# Designing a helical minibinder against a Timeless N-terminal domain

The surface covered by this binder was mostly helical, a stretch of aromatic and aliphatic side chains interspersed with polar and charged ones. It belonged to a Timeless N-terminal domain-containing protein from Neoptera, and the sequence used may represent a single domain of that protein.

Target sequence: MSSMLSAELAATCSALGYFDSKAKKYFADSNTLEAVKDLIRYLRRDDSSHAIRRELGESMVLQTDLLPLLKCYWEETDLFDVLLRLIVNLTTPALILFDEEVPTDKTARNHYLQMEEHLQSYKEAFVDDDVWAVLSTKLSQILEIVNLLFFYSSAAD

The starting design was a three-helix minibinder of 77 residues: GKSRDEFIEIFKAAKSGKDDSKESFQKLQLKLFSKIEKVAKQGNNPEVRRAARFLIRLTKDIFAFLYNFFEAKKKKK

Backbone model:
Amino acid sequence: MSSMLSAELAATCSALGYFDSKAKKYFADSNTLEAVKDLIRYLRRDDSSHAIRRELGESMVLQTDLLPLLKCYWEETDLFDVLLRLIVNLTTPALILFDEEVPTDKTARNHYLQMEEHLQSYKEAFVDDDVWAVLSTKLSQILEIVNLLFFYSSAAD
Amino acid sequence: GKSRDEFIEIFKAAKSGKDDSKESFQKLQLKLFSKIEKVAKQGNNPEVRRAARFLIRLTKDIFAFLYNFFEAKKKKK
Repeated sequence: MSSMLSAELAATCSALGYFDSKAKKYFADSNTLEAVKDLIRYLRRDDSSHAIRRELGESMVLQTDLLPLLKCYWEETDLFDVLLRLIVNLTTPALILFDEEVPTDKTARNHYLQMEEHLQSYKEAFVDDDVWAVLSTKLSQILEIVNLLFFYSSAAD
Repeated sequence: GKSRDEFIEIFKAAKSGKDDSKESFQKLQLKLFSKIEKVAKQGNNPEVRRAARFLIRLTKDIFAFLYNFFEAKKKKK
């Protein structure tokens, strides 16, 4: 990866916000939503998406910034939608995300599997009680909204 | 309400690693998508149809995240 791309990623990640150890809370600011969108845009680049996923994995930005944002700002619907989109991209194996096949050449295969190594660092995200509580709450809210929309759509017919 | 309590219990079962929790989420996903898709196609108001399409995308992402958890749990064995 070029040093210019790494500098762009670092600047974008620093715009996500900061953790206040005294308040034990993560704080977003006016740039947070656009920073999340910028990360998604970088990940849509065909020629660098794998490298960017790996660099973000090695930076630990999921654990240090994105999950704290999710836990602190889940009620902000626009931010939640985009943030969840980014998290799903980062945590989904490339084989599934891009519908790819593992290379048959040994050197290319080892390189491809090495690019998946950062997924192991995400284990902590899957045992976080607060993340699970947020997801449970959002699905419950979606269920209530769907039931209302379904009821009024059926009654109007 | 009772729907929220049932949902919380499914999440507790999944967190504890119970074997049938993935199947419970799959059933919930099917129920939600069936309802949302009907509203998205047959709703009588364009704003309602647009809201239903947004909810489909959001729900897909939530379940994708949850299924990544189940795959991670399998590899712990």

All structures and binding outcomes described here were predicted by computation, and none came from an assay.

In the starting model, the binder's first helix lay against target Trp132, Ser136 and Leu139, and its second covered target Leu143, Val146 and Phe150. The long third helix ran from target Leu149 past Leu84 to Phe126. Each variant carried one or two substitutions in the binder and was compared with the parent sequence, meaning the best design up to that point.

## 1. Gln42Lys

Binder Gln42, in the second helix, only grazed target Ser153. With lysine in its place, engagement with the target was predicted to be preserved, and the parent sequence was kept. Lysine made the same marginal contact, so its positive charge probably had little to act on.

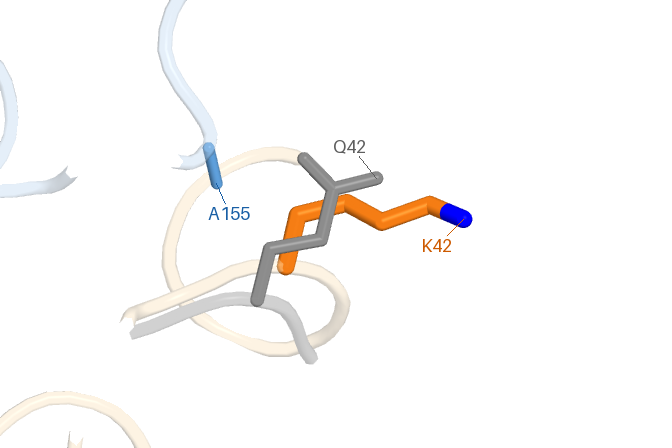
Gln42Lys is shown near target Ala155, with the old side chain in gray, the new one in orange and the target residue in blue. Dashes in these pictures mark polar contacts in a single prediction; the text follows the consensus of the predictions, so the two can differ.

## 2. Leu55Pro and Phe69Ile

In the binder's third helix, Leu55 rested on target Ile142 and Ile145, and Phe69 on target Phe126 and Trp132. In predicted binding, the double substitution left the binder on par with the parent sequence, and it was not adopted.

Ile69 kept both aromatic partners, suggesting that another sizeable hydrophobic residue could serve there. Pro55 only brushed the target. Proline also tends to disturb helices, and the contacts did not explain why it was tolerated.

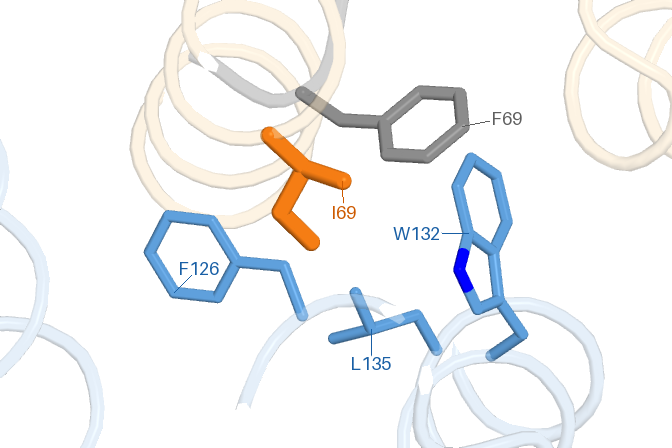
Phe69Ile is shown with target Phe126, Trp132 and Leu135.

## 3. Asp20Lys

Asp20 sat in a binder loop without any lasting target contact. Judged against the parent sequence, the lysine variant's modelled hold was neither firmer nor looser, so aspartate stayed. Lys20 found no partner either, and the charge reversal was presumably too remote to matter.

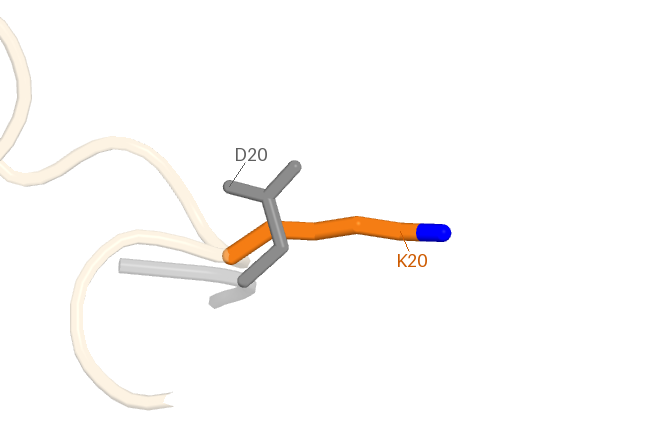
Asp20Lys is shown with no target residue near enough to draw.

## 4. Gln42Thr and Asn44Tyr

Binder Gln42 lightly touched target Ser153, while Asn44, in the following loop, skimmed target Ser153 and Ala156. With both substitutions, engagement was expected to remain about the same, and neither was retained. Thr42 had no persistent contact, whereas Tyr44 settled against target Ser153. A ring resting on one small polar residue probably buried too little surface to help.

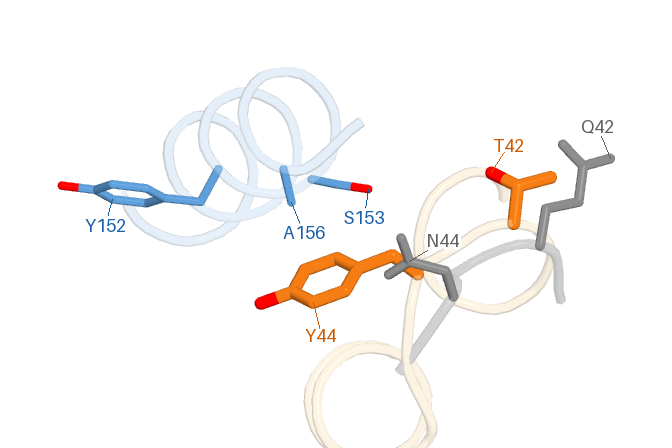
Asn44Tyr and Gln42Thr are shown with target Tyr152, Ser153 and Ala156.

## 5. Asp61Phe

Binder Asp61, in the third helix, touched target Leu84 and lay near the like charge of target Asp81. For binding the target, phenylalanine was predicted to be far inferior, and the parent sequence stood.

The new side chain could not be placed reliably, so its contacts offered no explanation. The ring may have been too bulky for the site, outweighing any relief from charge repulsion.

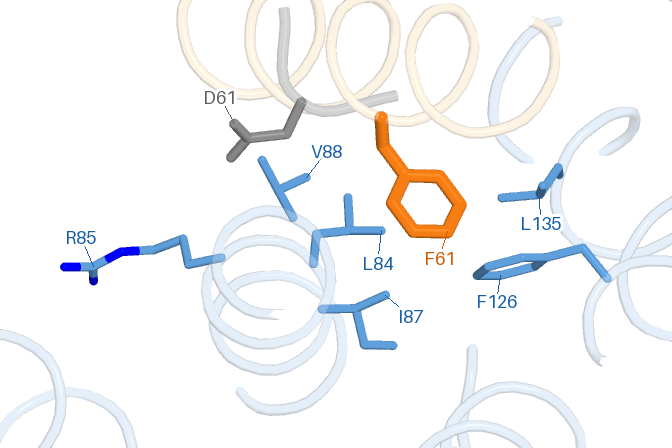
Asp61Phe is shown with target residues including Leu84, Arg85 and Val88.

## 6. Ala72Ile

Binder Ala72, just beyond the third helix, lay against target Phe126. Compared with the parent sequence, the isoleucine variant had a far firmer computed hold, and it became the new parent.

Ile72 kept target Phe126 and also reached Lys123. The larger side chain probably covered nonpolar surface beyond the reach of a methyl group, including the hydrocarbon stem of that lysine. The binder's first helix also traded contacts, with Arg4 and Ile8 meeting target Ser136 as Phe11 left it.

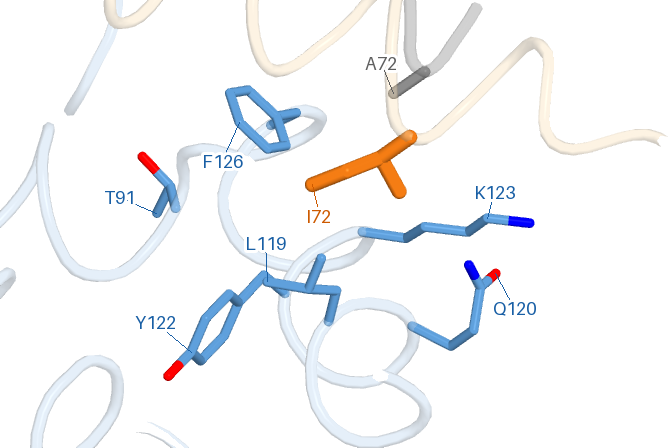
Ala72Ile is shown with target residues including Tyr122, Lys123 and Phe126.

## 7. Phe63Leu and Leu66Pro

In the binder's third helix, Phe63 contacted target Leu139, and Leu66 contacted target Trp132. When the binder took on both substitutions, its predicted engagement was severely impaired, and the pair was discarded.

Leu63 scarcely reached target Leu139, although Pro66 still met Trp132. Reduced packing, distortion of the helix by proline, or both could have been responsible.

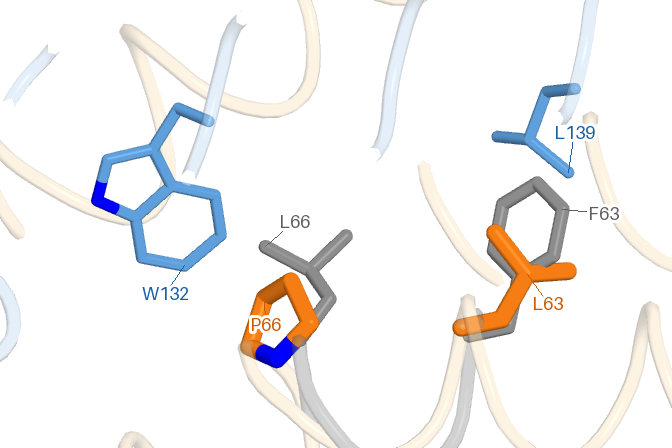
Leu66Pro and Phe63Leu are shown with target Trp132 and Leu139.

## 8. Ser3Tyr and Phe65Glu

Binder Ser3, in the first helix, grazed target Leu139 and Leu143. Binder Phe65, in the third, occupied a pocket formed by target Ile87, Phe126, Val131, Trp132 and Leu135. In modelled binding, the variant was far inferior to the parent sequence and was dropped.

Tyr3 leaned on target Leu143. Glu65 hydrogen-bonded to target Thr91 but lost Val131, Trp132 and Leu135. Placing a carboxylate among hydrophobic residues was a likely cost, although this variant did not separate the two substitutions.

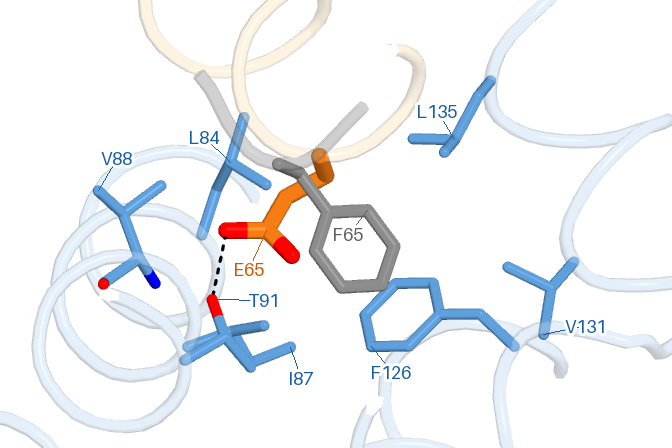
Phe65Glu is shown with target residues including Ile87, Val88, Thr91 and Phe126.

## 9. Leu32Asn

Binder Leu32, in the second helix, nestled against target Leu139 and Leu143. Relative to the parent sequence, the asparagine variant's predicted hold was far looser, so leucine remained. Asn32 retained only a faint contact with target Leu143. Its amide presumably suited this patch poorly because leucine side chains offer no hydrogen bonds to replace those made with water.

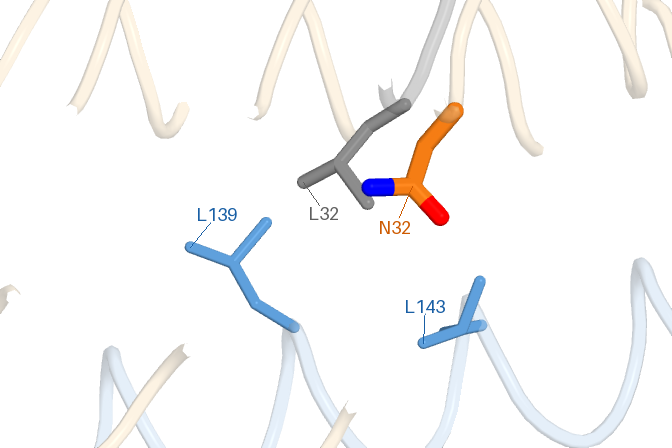
Leu32Asn is shown with target Leu139 and Leu143.

## 10. Phe54Arg and Leu66Gly

In the binder's third helix, Phe54 lay against target Thr77 and Asp81, and Leu66 against target Trp132. With these substitutions, engagement was predicted to be enhanced, and both entered the parent sequence.

Arg54 made no stable contact in this model, and Gly66 hardly touched target Trp132. However, binder Phe25 and Phe69 gained contact with that tryptophan, and binder Phe11 with target Val127. Arginine may have suited the acidic surroundings of target Asp81, or glycine may have let neighbouring rings settle. Neither substitution could be credited alone.

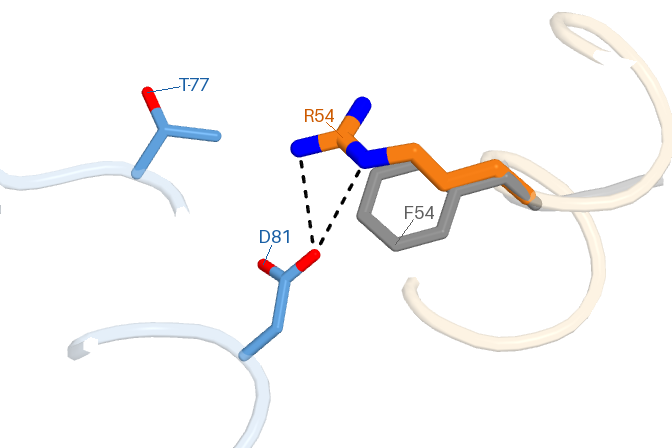
Phe54Arg is shown with target Thr77 and Asp81.

## 11. Lys73Leu

Binder Lys73, in the tail after the third helix, made glancing contact with target Lys123. In expected binding, leucine put the binder level with the parent sequence, which was kept. Leu73 touched that lysine just as lightly, suggesting a position too peripheral for the loss of charge to count.

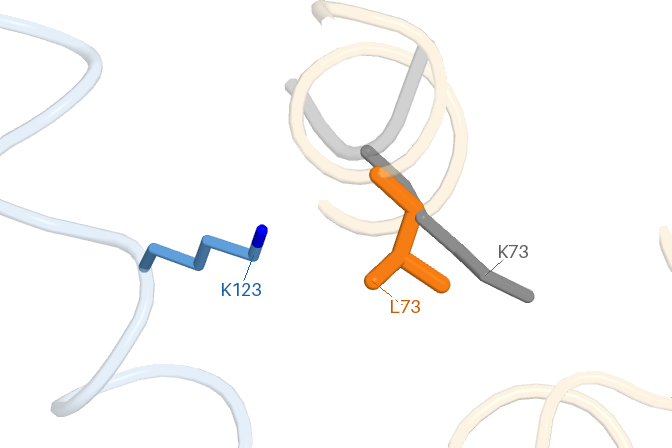
Lys73Leu is shown with target Lys123.

## 12. Val48Thr

Binder Val48, early in the third helix, rested on target Leu149. The threonine variant's computed hold was no tighter or weaker than that of the parent sequence, and valine stayed. Threonine kept the contact, probably because its branched shape closely resembles that of valine.

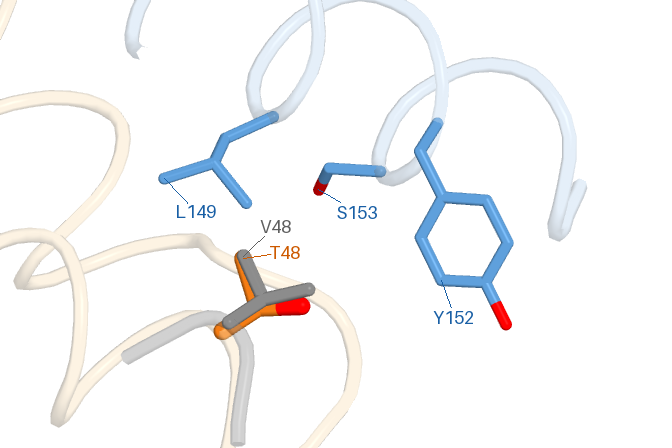
Val48Thr is shown with target Leu149, Tyr152 and Ser153.

## 13. Phe65Gln

Binder Phe65 still sat among target Ile87, Phe126, Val131, Trp132 and Leu135. With glutamine there, modelled engagement was greatly impaired, and the substitution was rejected.

Gln65 touched target Val88 and Phe126 and hydrogen-bonded to Thr91, but gave up the ring's other partners. Even without a charge, a polar group apparently could not repay the lost hydrophobic packing.

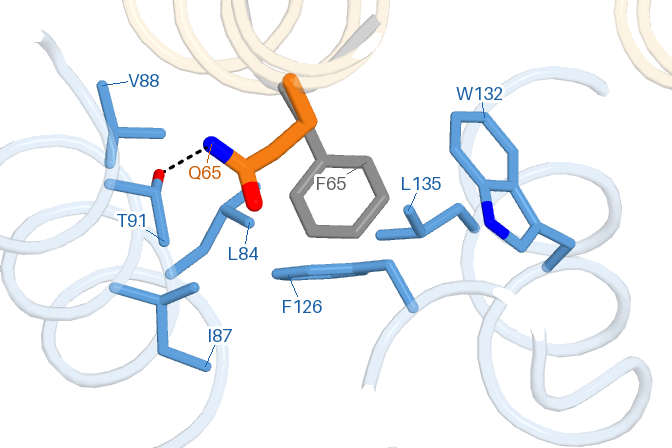
Phe65Gln is shown with target residues including Val88, Thr91, Phe126 and Trp132.

## 14. Phe65Val

Valine next replaced binder Phe65 in the same pocket, between target Ile87 and Trp132. In terms of predicted binding, it made the binder inferior to the parent sequence and was not kept. Val65 contacted target Leu84, Ile87 and Phe126, but no longer Val131, Trp132 or Leu135. It was suitably nonpolar but probably too short to span the site.

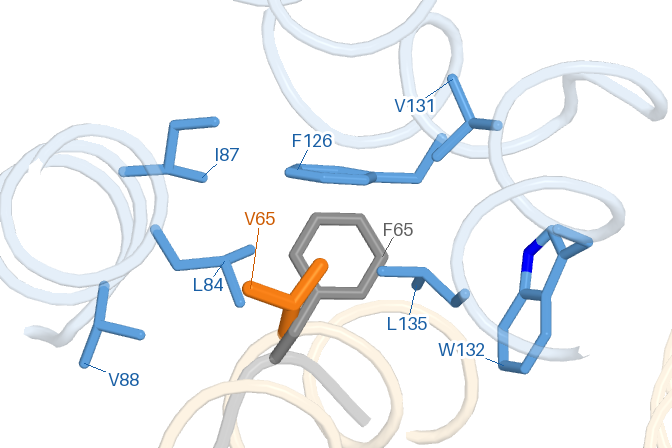
Phe65Val is shown with target residues including Leu84, Ile87, Phe126 and Trp132.

## 15. Leu32Phe

Binder Leu32 bridged target Leu139 and Leu143. Set beside the parent sequence, the phenylalanine variant was predicted to hold about equally well, and it was not carried forward. The ring kept both partners. Taken with Leu32Asn, this suggested that hydrophobic character mattered here, while extra bulk added nothing.

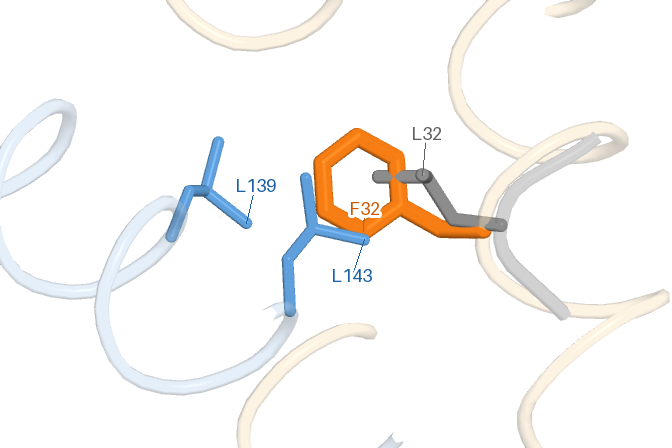
Leu32Phe is shown with target Leu139 and Leu143.

## 16. Ile72Leu

Binder Ile72 by now contacted target Tyr122, Lys123 and Phe126. With leucine substituted, engagement was expected to be maintained, and isoleucine remained. Leu72 exchanged target Lys123 for Leu119 while keeping both aromatic partners. Either isomer seemed able to supply the reach that alanine had lacked.

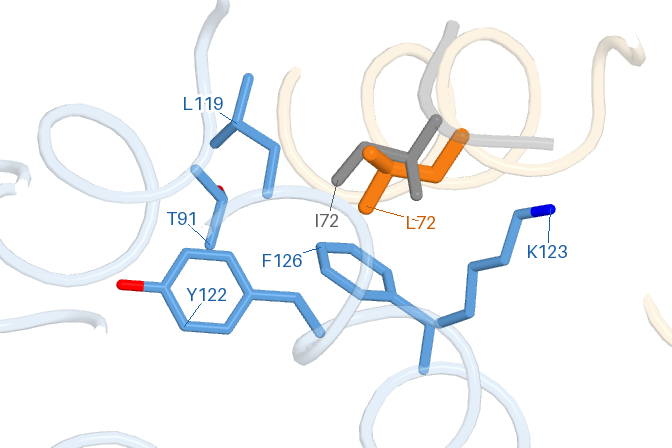
Ile72Leu is shown with target residues including Leu119, Tyr122, Lys123 and Phe126.

## 17. Phe65Leu

Leucine replaced the ring of binder Phe65, which touched target Ile87, Phe126, Val131, Trp132 and Leu135. In computed binding, this made the binder superior to the parent sequence, and the substitution was adopted.

Leu65 kept target Ile87, Phe126 and Trp132, and traded Val131 and Leu135 for Leu84 and Val88. Leucine is nonpolar, longer than valine and less bulky than phenylalanine, so it plausibly matched the pocket more closely. Contacts also shifted along the binder's first helix, where Phe7 gained target Ser140 and Leu143 but lost Trp132 and Leu135.

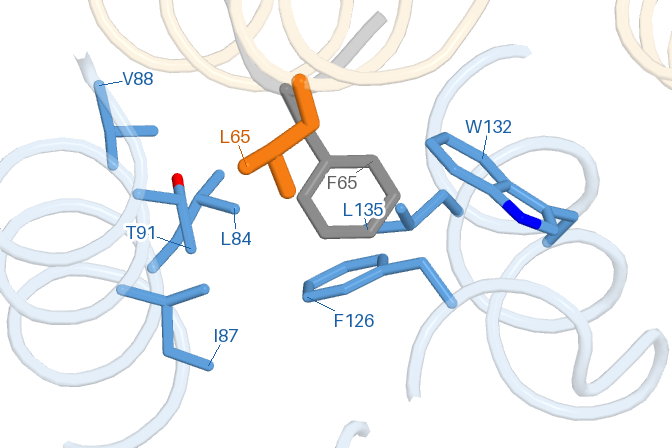
Phe65Leu is shown with target residues including Leu84, Ile87, Val88, Phe126 and Trp132.

## 18. Phe69Ala

Binder Phe69, at the end of the third helix, lay among target Thr91, Tyr122, Lys123, Phe126 and Trp132. Judged against the parent sequence, the alanine variant's predicted hold was much looser, and phenylalanine was retained.

Ala69 kept only target Phe126 and Trp132. Since isoleucine had been tolerated here, albeit in an earlier parent and alongside another substitution, the likely need was hydrophobic bulk more than aromaticity.

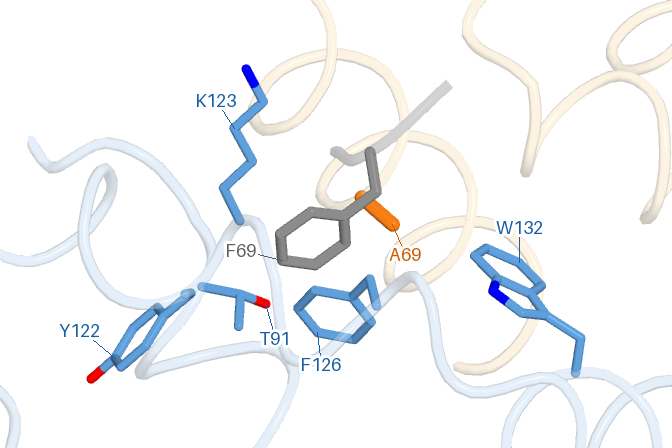
Phe69Ala is shown with target Thr91, Tyr122, Lys123, Phe126 and Trp132.

## The final design and what the target favored

The best design overall was variant 17, carrying Phe54Arg, Phe65Leu, Leu66Gly and Ala72Ile. Its predicted binding was far better than that of the starting design, and its interface was modelled with confidence.

Final sequence: GKSRDEFIEIFKAAKSGKDDSKESFQKLQLKLFSKIEKVAKQGNNPEVRRAARRLIRLTKDIFALGYNFFEIKKKKK

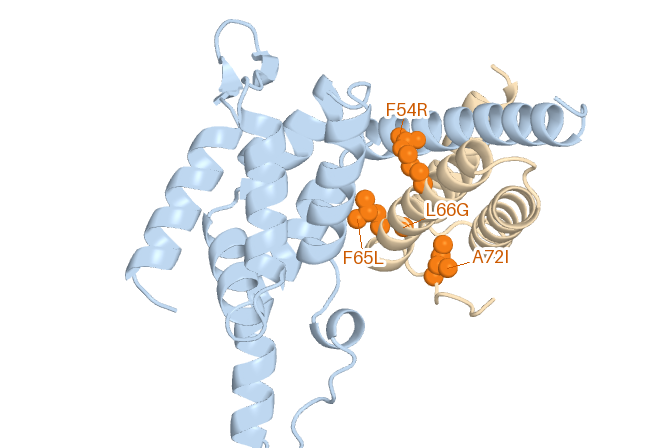
The whole final complex is shown with the target in pale blue, the binder in pale orange and the side chains that differ from the start as orange spheres.

The predictions favored well-fitted hydrophobic side chains around target Phe126 and Trp132. At binder position 65, leucine did best, followed by phenylalanine and then valine, while position 69 called for a large nonpolar residue. Isoleucine or leucine was preferred at position 72, although Ile72 was not among the final model's steady contacts, leaving its exact role uncertain. A second patch, target Leu139 and Leu143, favored leucine or phenylalanine at binder position 32 and was also covered by binder Phe7, Phe11 and Phe63.

Polar contacts bordered this core in the final model. Binder Lys15 and Arg54 formed salt bridges with target Asp129 and Asp81, respectively. Binder Asn68 hydrogen-bonded to target Thr91 and Thr92, and binder Lys35 to target Asn147. No variant isolated the value of these pairings, and the substitutions tried at binder positions 20, 42, 44, 48 and 73 made little difference.

The predictions argued against polar side chains at binder positions 32 and 65, alanine at 69, phenylalanine at 61, and the combination of Phe63Leu with Leu66Pro. Within the hydrophobic patches, they favored a nonpolar side chain of suitable size, even where a polar one could add a hydrogen bond.